Researcher: The target is a surface antigen domain-containing protein from Limoniibacter endophyticus, and the binder is a nanobody.

Target: MSVMGSAKQPPVDTDVRTGAVVSSSPAVDSAASSDMFTIRNAVTSTDLEQAAVQPLAWANAETGSRGIIEKIQQYEEQNRLCRKFEVLRESYKGVAMFDGDACVANNGEWMVRRFEQR

Starting nanobody: QVQLVESGGGLVQAGGSLRLSCAASGSISNLLMPGWYRQAPGKERELVAAITSGGLTYYADSVKGRFTISRDNAKNTVYLQMNSLKPEDTAVYYCNFLLLRSGSSTGRAYTYWGKGTPVTVSS

In silico complex, binder last:
């Protein structure tokens, strides 16, 4: 039985496949999924005017990860509302910058399409 | 309430060095991800460097190898050592601290900014 940790949402569209012997999503993948969910919620709930003038802090108490979301830009693609953003993410593995992209799906929920380490 | 006092800016020749300091006043725990930003005239503010509570660091590509961020937790102070300065480094430099309020969600943290300290690098 694979365990995705505490993630409550579908995984992001990034490829996090790791292997068959351990869960198909190791604890690191579960932490990354939980962090991505936290980041998505922060990006999609923020006021774009405020986000344009200062970075948005984020933190995930479940994983201990934290950081800063920057350069949130909204755009349309194929009549879908999307937001792209950059994330400085501190996790137990270190600190790195990630590029992210999320769009509103047909059900009205924001879905992350890309969350890749730079 | 946290107040930030920046110092160490000024005029320097290209190739020179400056050390910026940012001291946070008040007895505050839970200061997260102190960092330095800069804004040159006509440009967007950009993150230059950040340091985690555990001492891990991030640097923008444009300053890697030349700038070093460090912190003194006992003094609630963060430093930016800027070496091999270039005219392109001319900007107002701002320090930033984050305070985590509560909960597991982001967006509940507060950011605190200093007034900025100008740095001019002449050729």
């Amino acid at each position: 039985m694979s365990v995705m940790g505490s993630a409550k949402q579908p995984p992001v569209d990034t490829d996090v496949r790791t292997g068959a012997v351990v869960s198909s999503s190791p604890a690191v993948d579960s932490a990354a999924s939980s962090d991505m969910f936290t980041i998505r919620n922060a990006v999609t709930s923020t006021d774009l005017e405020q986000a344009a003038v200062q970075p948005l802090a984020w933190a995930n108490a479940e994983t201990g990860s934290r950081g800063i979301i920057e350069k949130i830009q909204q755009y349309e693609e194929q009549n879908r509302l999307c937001r792209k953003f950059e994330v400085l993410r501190e996790s137990y593995k270190g600190v790195a910058m990630f590029d992210g992209d999320a769009c509103v799906a047909n059900n009205g929920e924001w879905m992350v399409r890309r969350f890749e380490q730079r | 309430q946290v107040q930030l006092v920046e110092s160490g800016g000024g005029l320097v020749q290209a190739g020179g060095s400056l050390r910026l300091s940012c001291a946070a006043s008040g007895s505050i725990s839970n200061l997260l991800m102190p960092g330095w930003y800069r804004q040159a005239p006509g440009k967007e503010r950009e993150l230059v460097a950040a340091i985690t509570s555990g001492g891990l660091t991030y640097y923008a590509d444009s300053v890697k190898g030349r700038f070093t961020i460090s912190r003194d937790n006992a003094k609630n102070t963060v430093y930016l050592q800027m070496n091999s300065l270039k005219p392109e480094d001319t900007a107002v430099y701002y320090c930033n601290f984050l305070l985590l309020r509560s909960g597991s969600s982001t967006g509940r943290a507060y950011t605190y900014w200093g007034k900025g300290t100008p740095v001019t690098v002449s050729s």

Numbering sequentially along each chain, where is the site?

Modeller: Mostly on the target's strands, where nonpolar Ala57, Ile68, Leu88 and Met97 lie alongside charged Arg66 and Glu90. The nanobody meets it with all three CDR loops and some framework. Every structure and every effect on binding here is a computed prediction, not a measurement.

Researcher: The first mutant has Met33 to Glu in CDR1, with Thr106 to His and Thr111 to Met in CDR3. What happens?

Modeller: Predicted affinity decreases sharply. In the starting design, Met33 rests on target Ile68 and Leu88, and Thr111 hydrogen bonds to target Gln54. The mutant cannot be placed reliably. A charge against that nonpolar patch is a plausible cause, though the mutations are not separated.

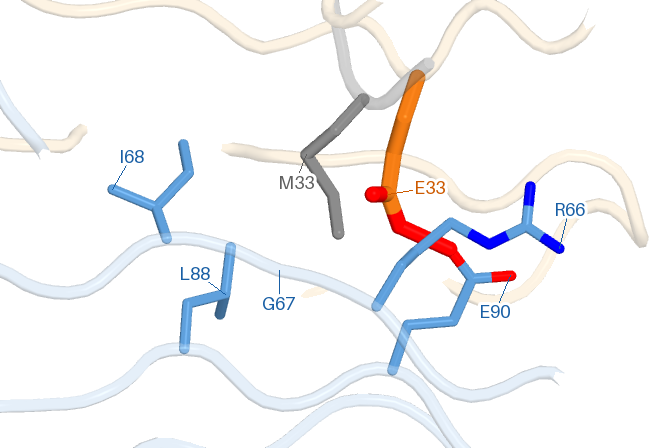
Met33 to Glu, with the old side chain gray, the new one orange, and target Arg66, Ile68, Leu88 and Glu90 blue. Only one of the repeated predictions is pictured each time, with dashes for its possible hydrogen bonds; a bond that most other predictions lack is treated as absent in the text.

Researcher: And Thr52 to Asn, in CDR2?

Modeller: The modelled interaction gets weaker. Thr52 sits against target Glu90, whereas Asn leaves the binding geometry uncertain. The compact, branched threonine may fit this spot better.

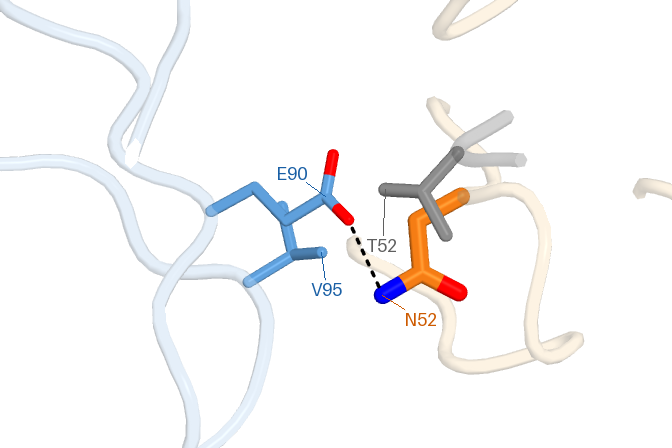
Thr52 to Asn, with target Glu90 and Val95.

Researcher: What about Leu32 to Met in CDR1, plus Ser104 to Gly, Ser105 to Asn and Gly107 to Asp in CDR3?

Modeller: Predicted affinity is about the same, so the starting design remains the current lead. Met32 lies against target Arg66 as Leu did. The CDR3 positions give up only glancing contacts, while binder Ala109 gains one with target Trp58.

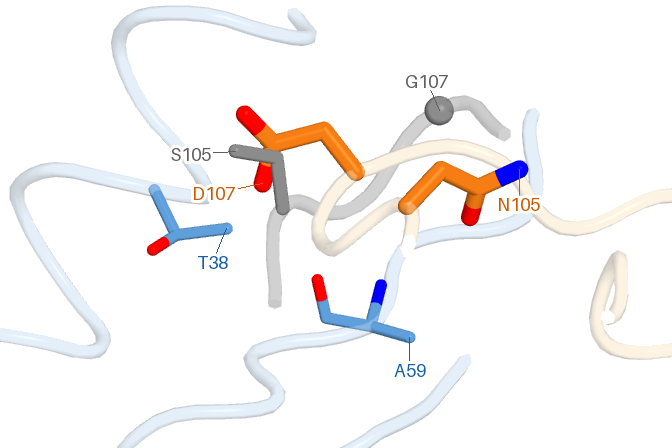
Gly107 to Asp and Ser105 to Asn, with target Thr38 and Ala59 and the old binder overlaid on the new pose.

Researcher: Ala50 to Leu in CDR2, with Gly107 to Ala?

Modeller: The modelled interaction holds steady, and neither is kept. The longer Leu50 reaches target Leu88, which Ala only grazed, but binder Met33 loses its contact there, perhaps an even trade. Ala107 merely brushes target Ala59.

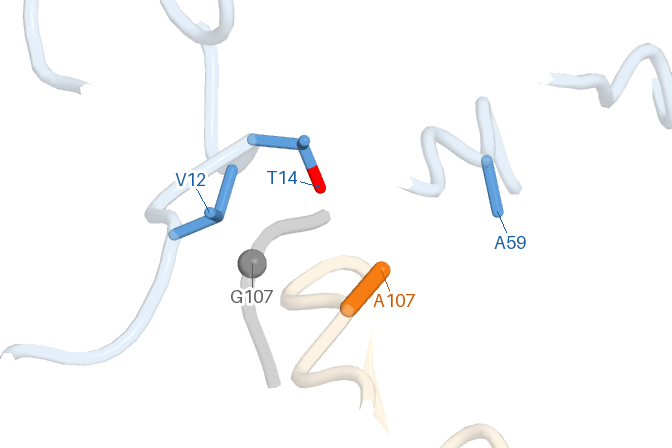
Gly107 to Ala, with target Val12, Thr14 and Ala59 and the old binder overlaid on the new pose.

Researcher: How about Leu32 to Asp with Tyr58 to Glu, the latter in CDR2?

Modeller: That decreases predicted affinity. Leu32 meets target Arg66 and Tyr58 covers target Leu88 and Met97, but the mutant has no dependable placement. Although Asp might complement arginine, swapping a ring for a charge over nonpolar residues is probably costly.

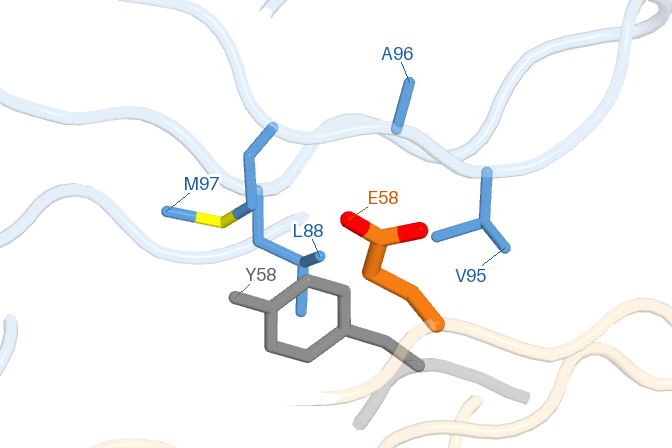
Tyr58 to Glu, with target Leu88, Val95, Ala96 and Met97.

Researcher: Leu56 to Ser in CDR2, and Tyr110 to Asp in CDR3?

Modeller: Predicted affinity increases, and this mutant becomes the current lead. Leu56 lay against target Gly94; the smaller Ser meets Val95 instead. Binder Leu32 gains target Ala57, and framework Tyr37 hydrogen bonds to target Glu70. Position 110 has no lasting contact either way. The nanobody may settle differently, but neither mutation can take sole credit.

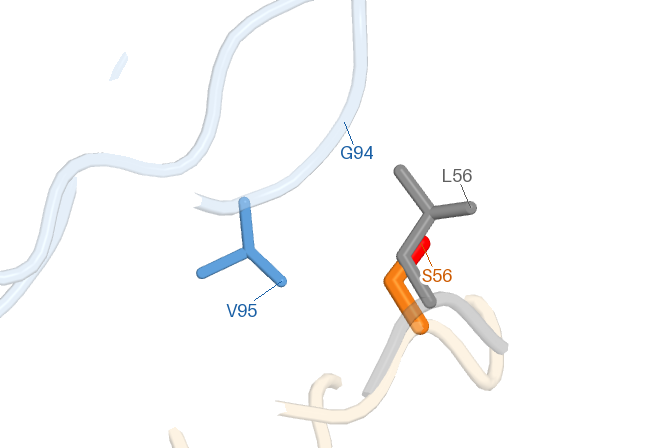
Leu56 to Ser, with target Gly94 and Val95.

Researcher: On that background, Tyr58 to Phe, with Leu100 to Tyr in CDR3?

Modeller: The modelled interaction weakens. Phe58 keeps tyrosine's contacts with target Leu88, Val95 and Met97, and Tyr100 presses on target Ala59, which Leu hardly reached. CDR3 gains other contacts, while Leu32 loses target Ala57. These changes don't clearly explain the decline.

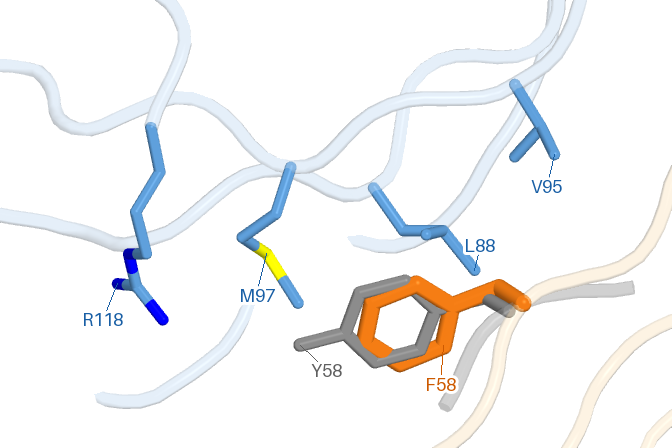
Tyr58 to Phe, with target Leu88, Val95, Met97 and Arg118.

Researcher: What does Leu98 to Asn do alone, in CDR3?

Modeller: It strengthens the modelled interaction and is carried forward. Leu98 had only a loose hold on target Pro55, Ala57 and Ile68, whereas Asn settles against Ile68. Binder Leu32 trades target Ala57 for Ile68, and Met33 gains target Glu90 and Val95. The benefit may come from how the loops sit rather than from polarity.

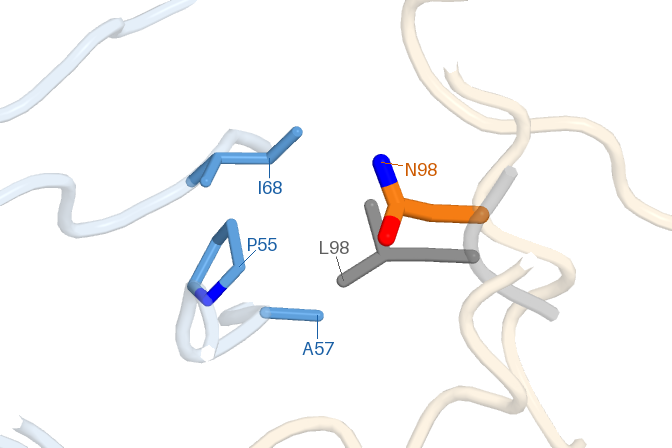
Leu98 to Asn, with target Pro55, Ala57 and Ile68.

Researcher: Leu32 to Arg, Ser56 to Tyr, Ser104 to Met and Ser105 to Thr?

Modeller: A large decrease in predicted affinity follows, with no trustworthy arrangement of the complex. Leu32 lies along target Arg66, Gly67 and Ile68, so Arg could bring like charges together. The serines only skim the target, and larger replacements might crowd it.

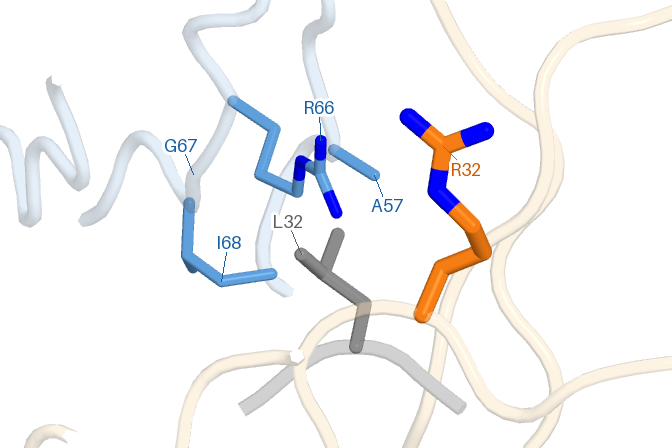
Leu32 to Arg, with target Ala57, Arg66, Gly67 and Ile68.

Researcher: Tyr58 to Arg, Ser104 to Ile and Ser105 to Ala?

Modeller: The modelled interaction gets much weaker. The serines only brush target Ala59, so I suspect the loss of Tyr58's ring from target Leu88, Val95 and Met97, a patch ill suited to charge. The mutant's own contacts are too uncertain to read.

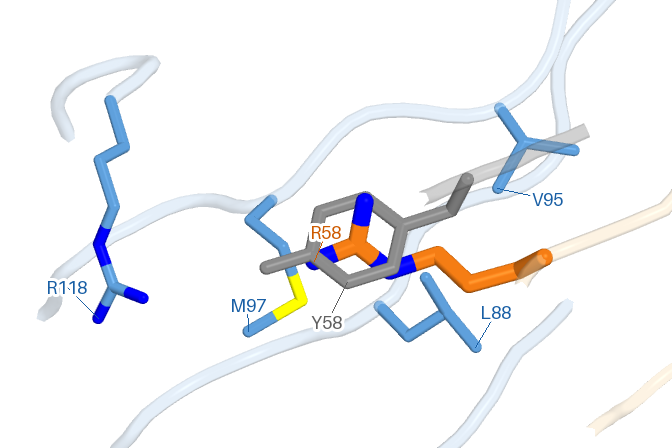
Tyr58 to Arg, with target Leu88, Val95, Met97 and Arg118.

Researcher: And Gly54 to Arg, in CDR2?

Modeller: Predicted affinity is essentially unchanged, and the current lead stays. Gly made no stable contact, while Arg forms a salt bridge with target Glu90, which also gains a hydrogen bond from binder Thr52. Target Val95 exchanges binder Met33 for Ser56. The cost of desolvating and ordering arginine may cancel the attraction.

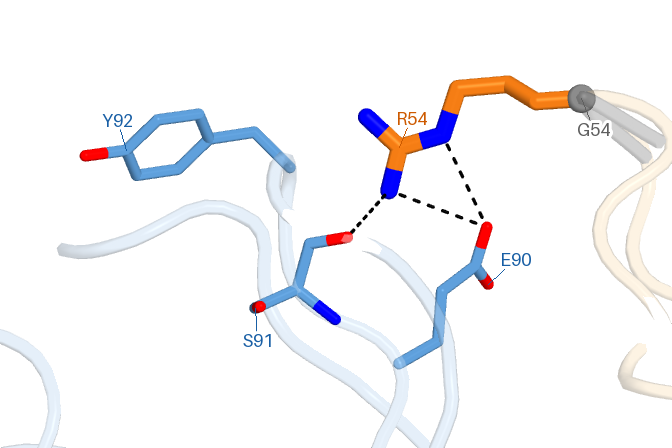
Gly54 to Arg, with target Glu90, Ser91 and Tyr92.

Researcher: Met33 to His, Thr52 to Ile, Ser56 to Gly and Tyr58 to Trp?

Modeller: Predicted affinity decreases greatly. His33 hydrogen bonds to the backbone of target Gly67 but abandons Met's contacts with Leu88, Glu90 and Val95. Ile52 keeps threonine's partners, Gly56 stays marginal, and Trp58 swaps target Val95 for Ala96. Binder Leu32 loses target Ile68 and framework Leu47 loses target Leu88, so disrupted nonpolar packing may be responsible.

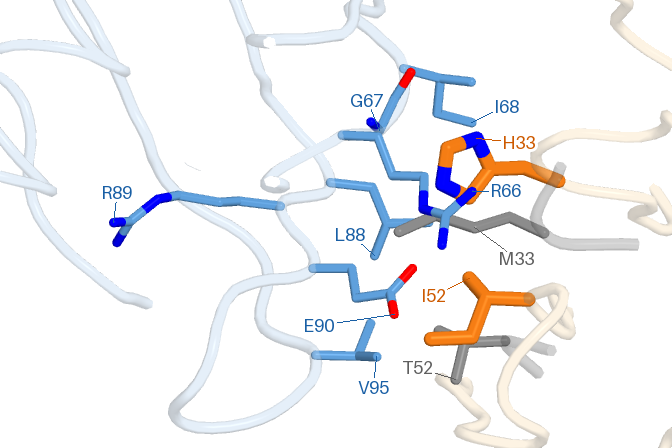
Met33 to His and Thr52 to Ile, with target Gly67, Ile68, Leu88, Glu90 and Val95.

Researcher: Leu100 to Tyr with Ser105 to Met?

Modeller: This pair makes the modelled interaction weaker. Faint contacts become closer: Tyr100 rests on target Ala57 and hydrogen bonds to the Trp58 backbone, while Met105 meets target Ala59. However, binder Leu47 leaves target Leu88. Both mutants with Tyr100 lose a contact elsewhere, suggesting that its bulk shifts the binder, though neither isolates it.

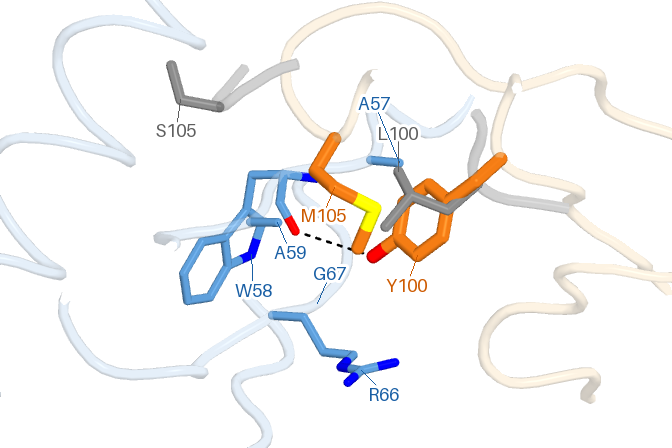
Leu100 to Tyr and Ser105 to Met, with target Ala57, Trp58 and Ala59.

Researcher: Within CDR3, Asn98 to Ala, Leu100 to Pro, Thr106 to Tyr and Gly107 to Arg?

Modeller: Predicted affinity decreases. Tyr106 reaches target Ala42, but the short Ala98 scarcely meets target Ile68, which binder Leu32 also loses. Pro100 and Arg107 only graze target Ala57, and adding proline while removing glycine may restrict the loop.

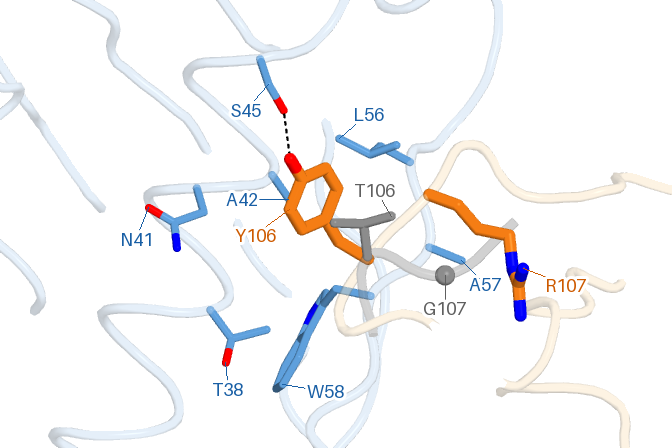
Thr106 to Tyr and Gly107 to Arg, with target Ala42, Leu56, Ala57 and Trp58.

Researcher: Gly54 to Arg again, with Asn98 to Ile, Thr106 to Phe and Arg108 to Tyr in CDR3?

Modeller: The modelled interaction gets stronger, making this the current lead. Ile98 keeps target Ile68 and adds Pro55. Phe106 lies on target Ala42 and Trp58, where Thr only skimmed Ala59. Unlike the unengaged Arg108, Tyr meets target Gln50 and Leu56 and hydrogen bonds to the Asp47 backbone. Arg54 pairs with target Glu90 despite nearby Arg66, while binder Met33 loses some contacts. Since Arg54 alone was neutral, the CDR3 packing probably matters, possibly together with it.

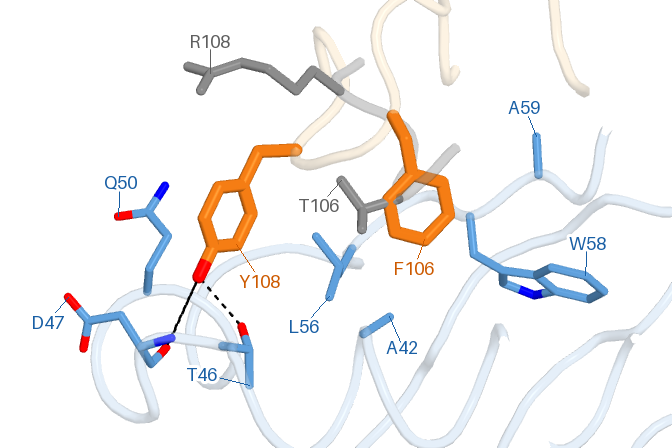
Arg108 to Tyr and Thr106 to Phe, with target Ala42, Asp47, Gln50, Leu56 and Trp58.

Researcher: Pro34 to Met in CDR1, with Ser105 to Val and Thr111 to Ser?

Modeller: Predicted affinity increases, and all three are kept. Val105 puts a small nonpolar group on target Ala59, where Ser had no persistent contact. Ser111 retains target Pro55, and position 34 has no steady partner before or after. Binder Tyr58 gains target Ala96, while Ala109 loses a backbone hydrogen bond to target Gln54. Val105 is a plausible contributor, but the others could act indirectly.

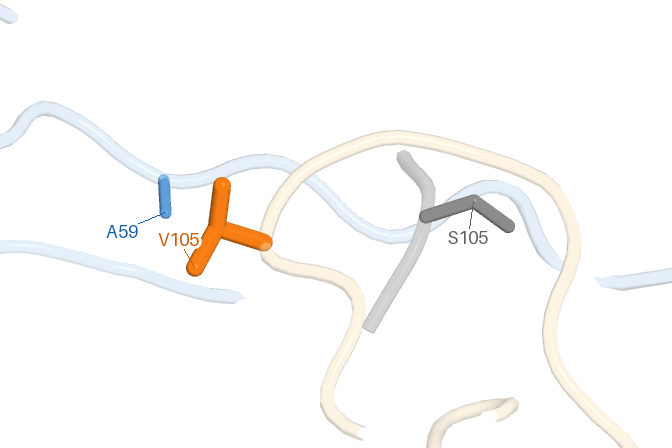
Ser105 to Val, with target Ala59 and the old binder overlaid on the new pose.

Researcher: Which design is best overall?

Modeller: That last mutant, with predicted affinity far above the start. It carries Met34, Arg54, Ser56, Ile98, Val105, Phe106, Tyr108, Asp110 and Ser111.

Final nanobody: QVQLVESGGGLVQAGGSLRLSCAASGSISNLLMMGWYRQAPGKERELVAAITSRGSTYYADSVKGRFTISRDNAKNTVYLQMNSLKPEDTAVYYCNFILLRSGSVFGYADSYWGKGTPVTVSS

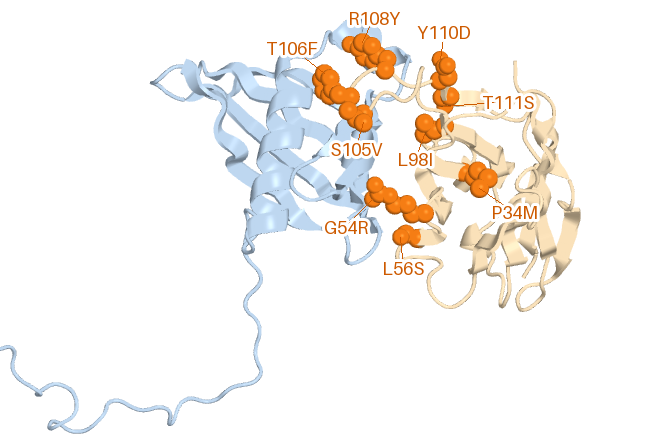
The final complex, with the target pale blue, the binder pale orange and side chains that differ from the start as orange spheres.

Researcher: So what does this target want from a binder?

Modeller: The predictions favor nonpolar cover for its strands: binder Met33, Leu47 and aromatic Tyr58 around target Leu88, and Leu32 along target Arg66. Binder position 98 should fit against target Ile68, as both Asn and Ile can. In CDR2, small hydroxyl side chains at 52, 53 and 56 hydrogen bond to target Glu90 or Arg66, with Arg54 adding a salt bridge. Framework Tyr37 and Glu44 engage target Glu70 and Lys71.

In CDR3, the favored combination has Val105 and aromatics at 106 and 108, with binder Gly107 and Ala109 bonding backbone to backbone with target Ala57 and Pro55. The predictions argue against Asn at binder position 52 and, less certainly because those mutations came in groups, against charges at 32, 33 or 58 and Tyr at 100. They also caution against adding contacts at the expense of existing packing on target Ile68 and Leu88.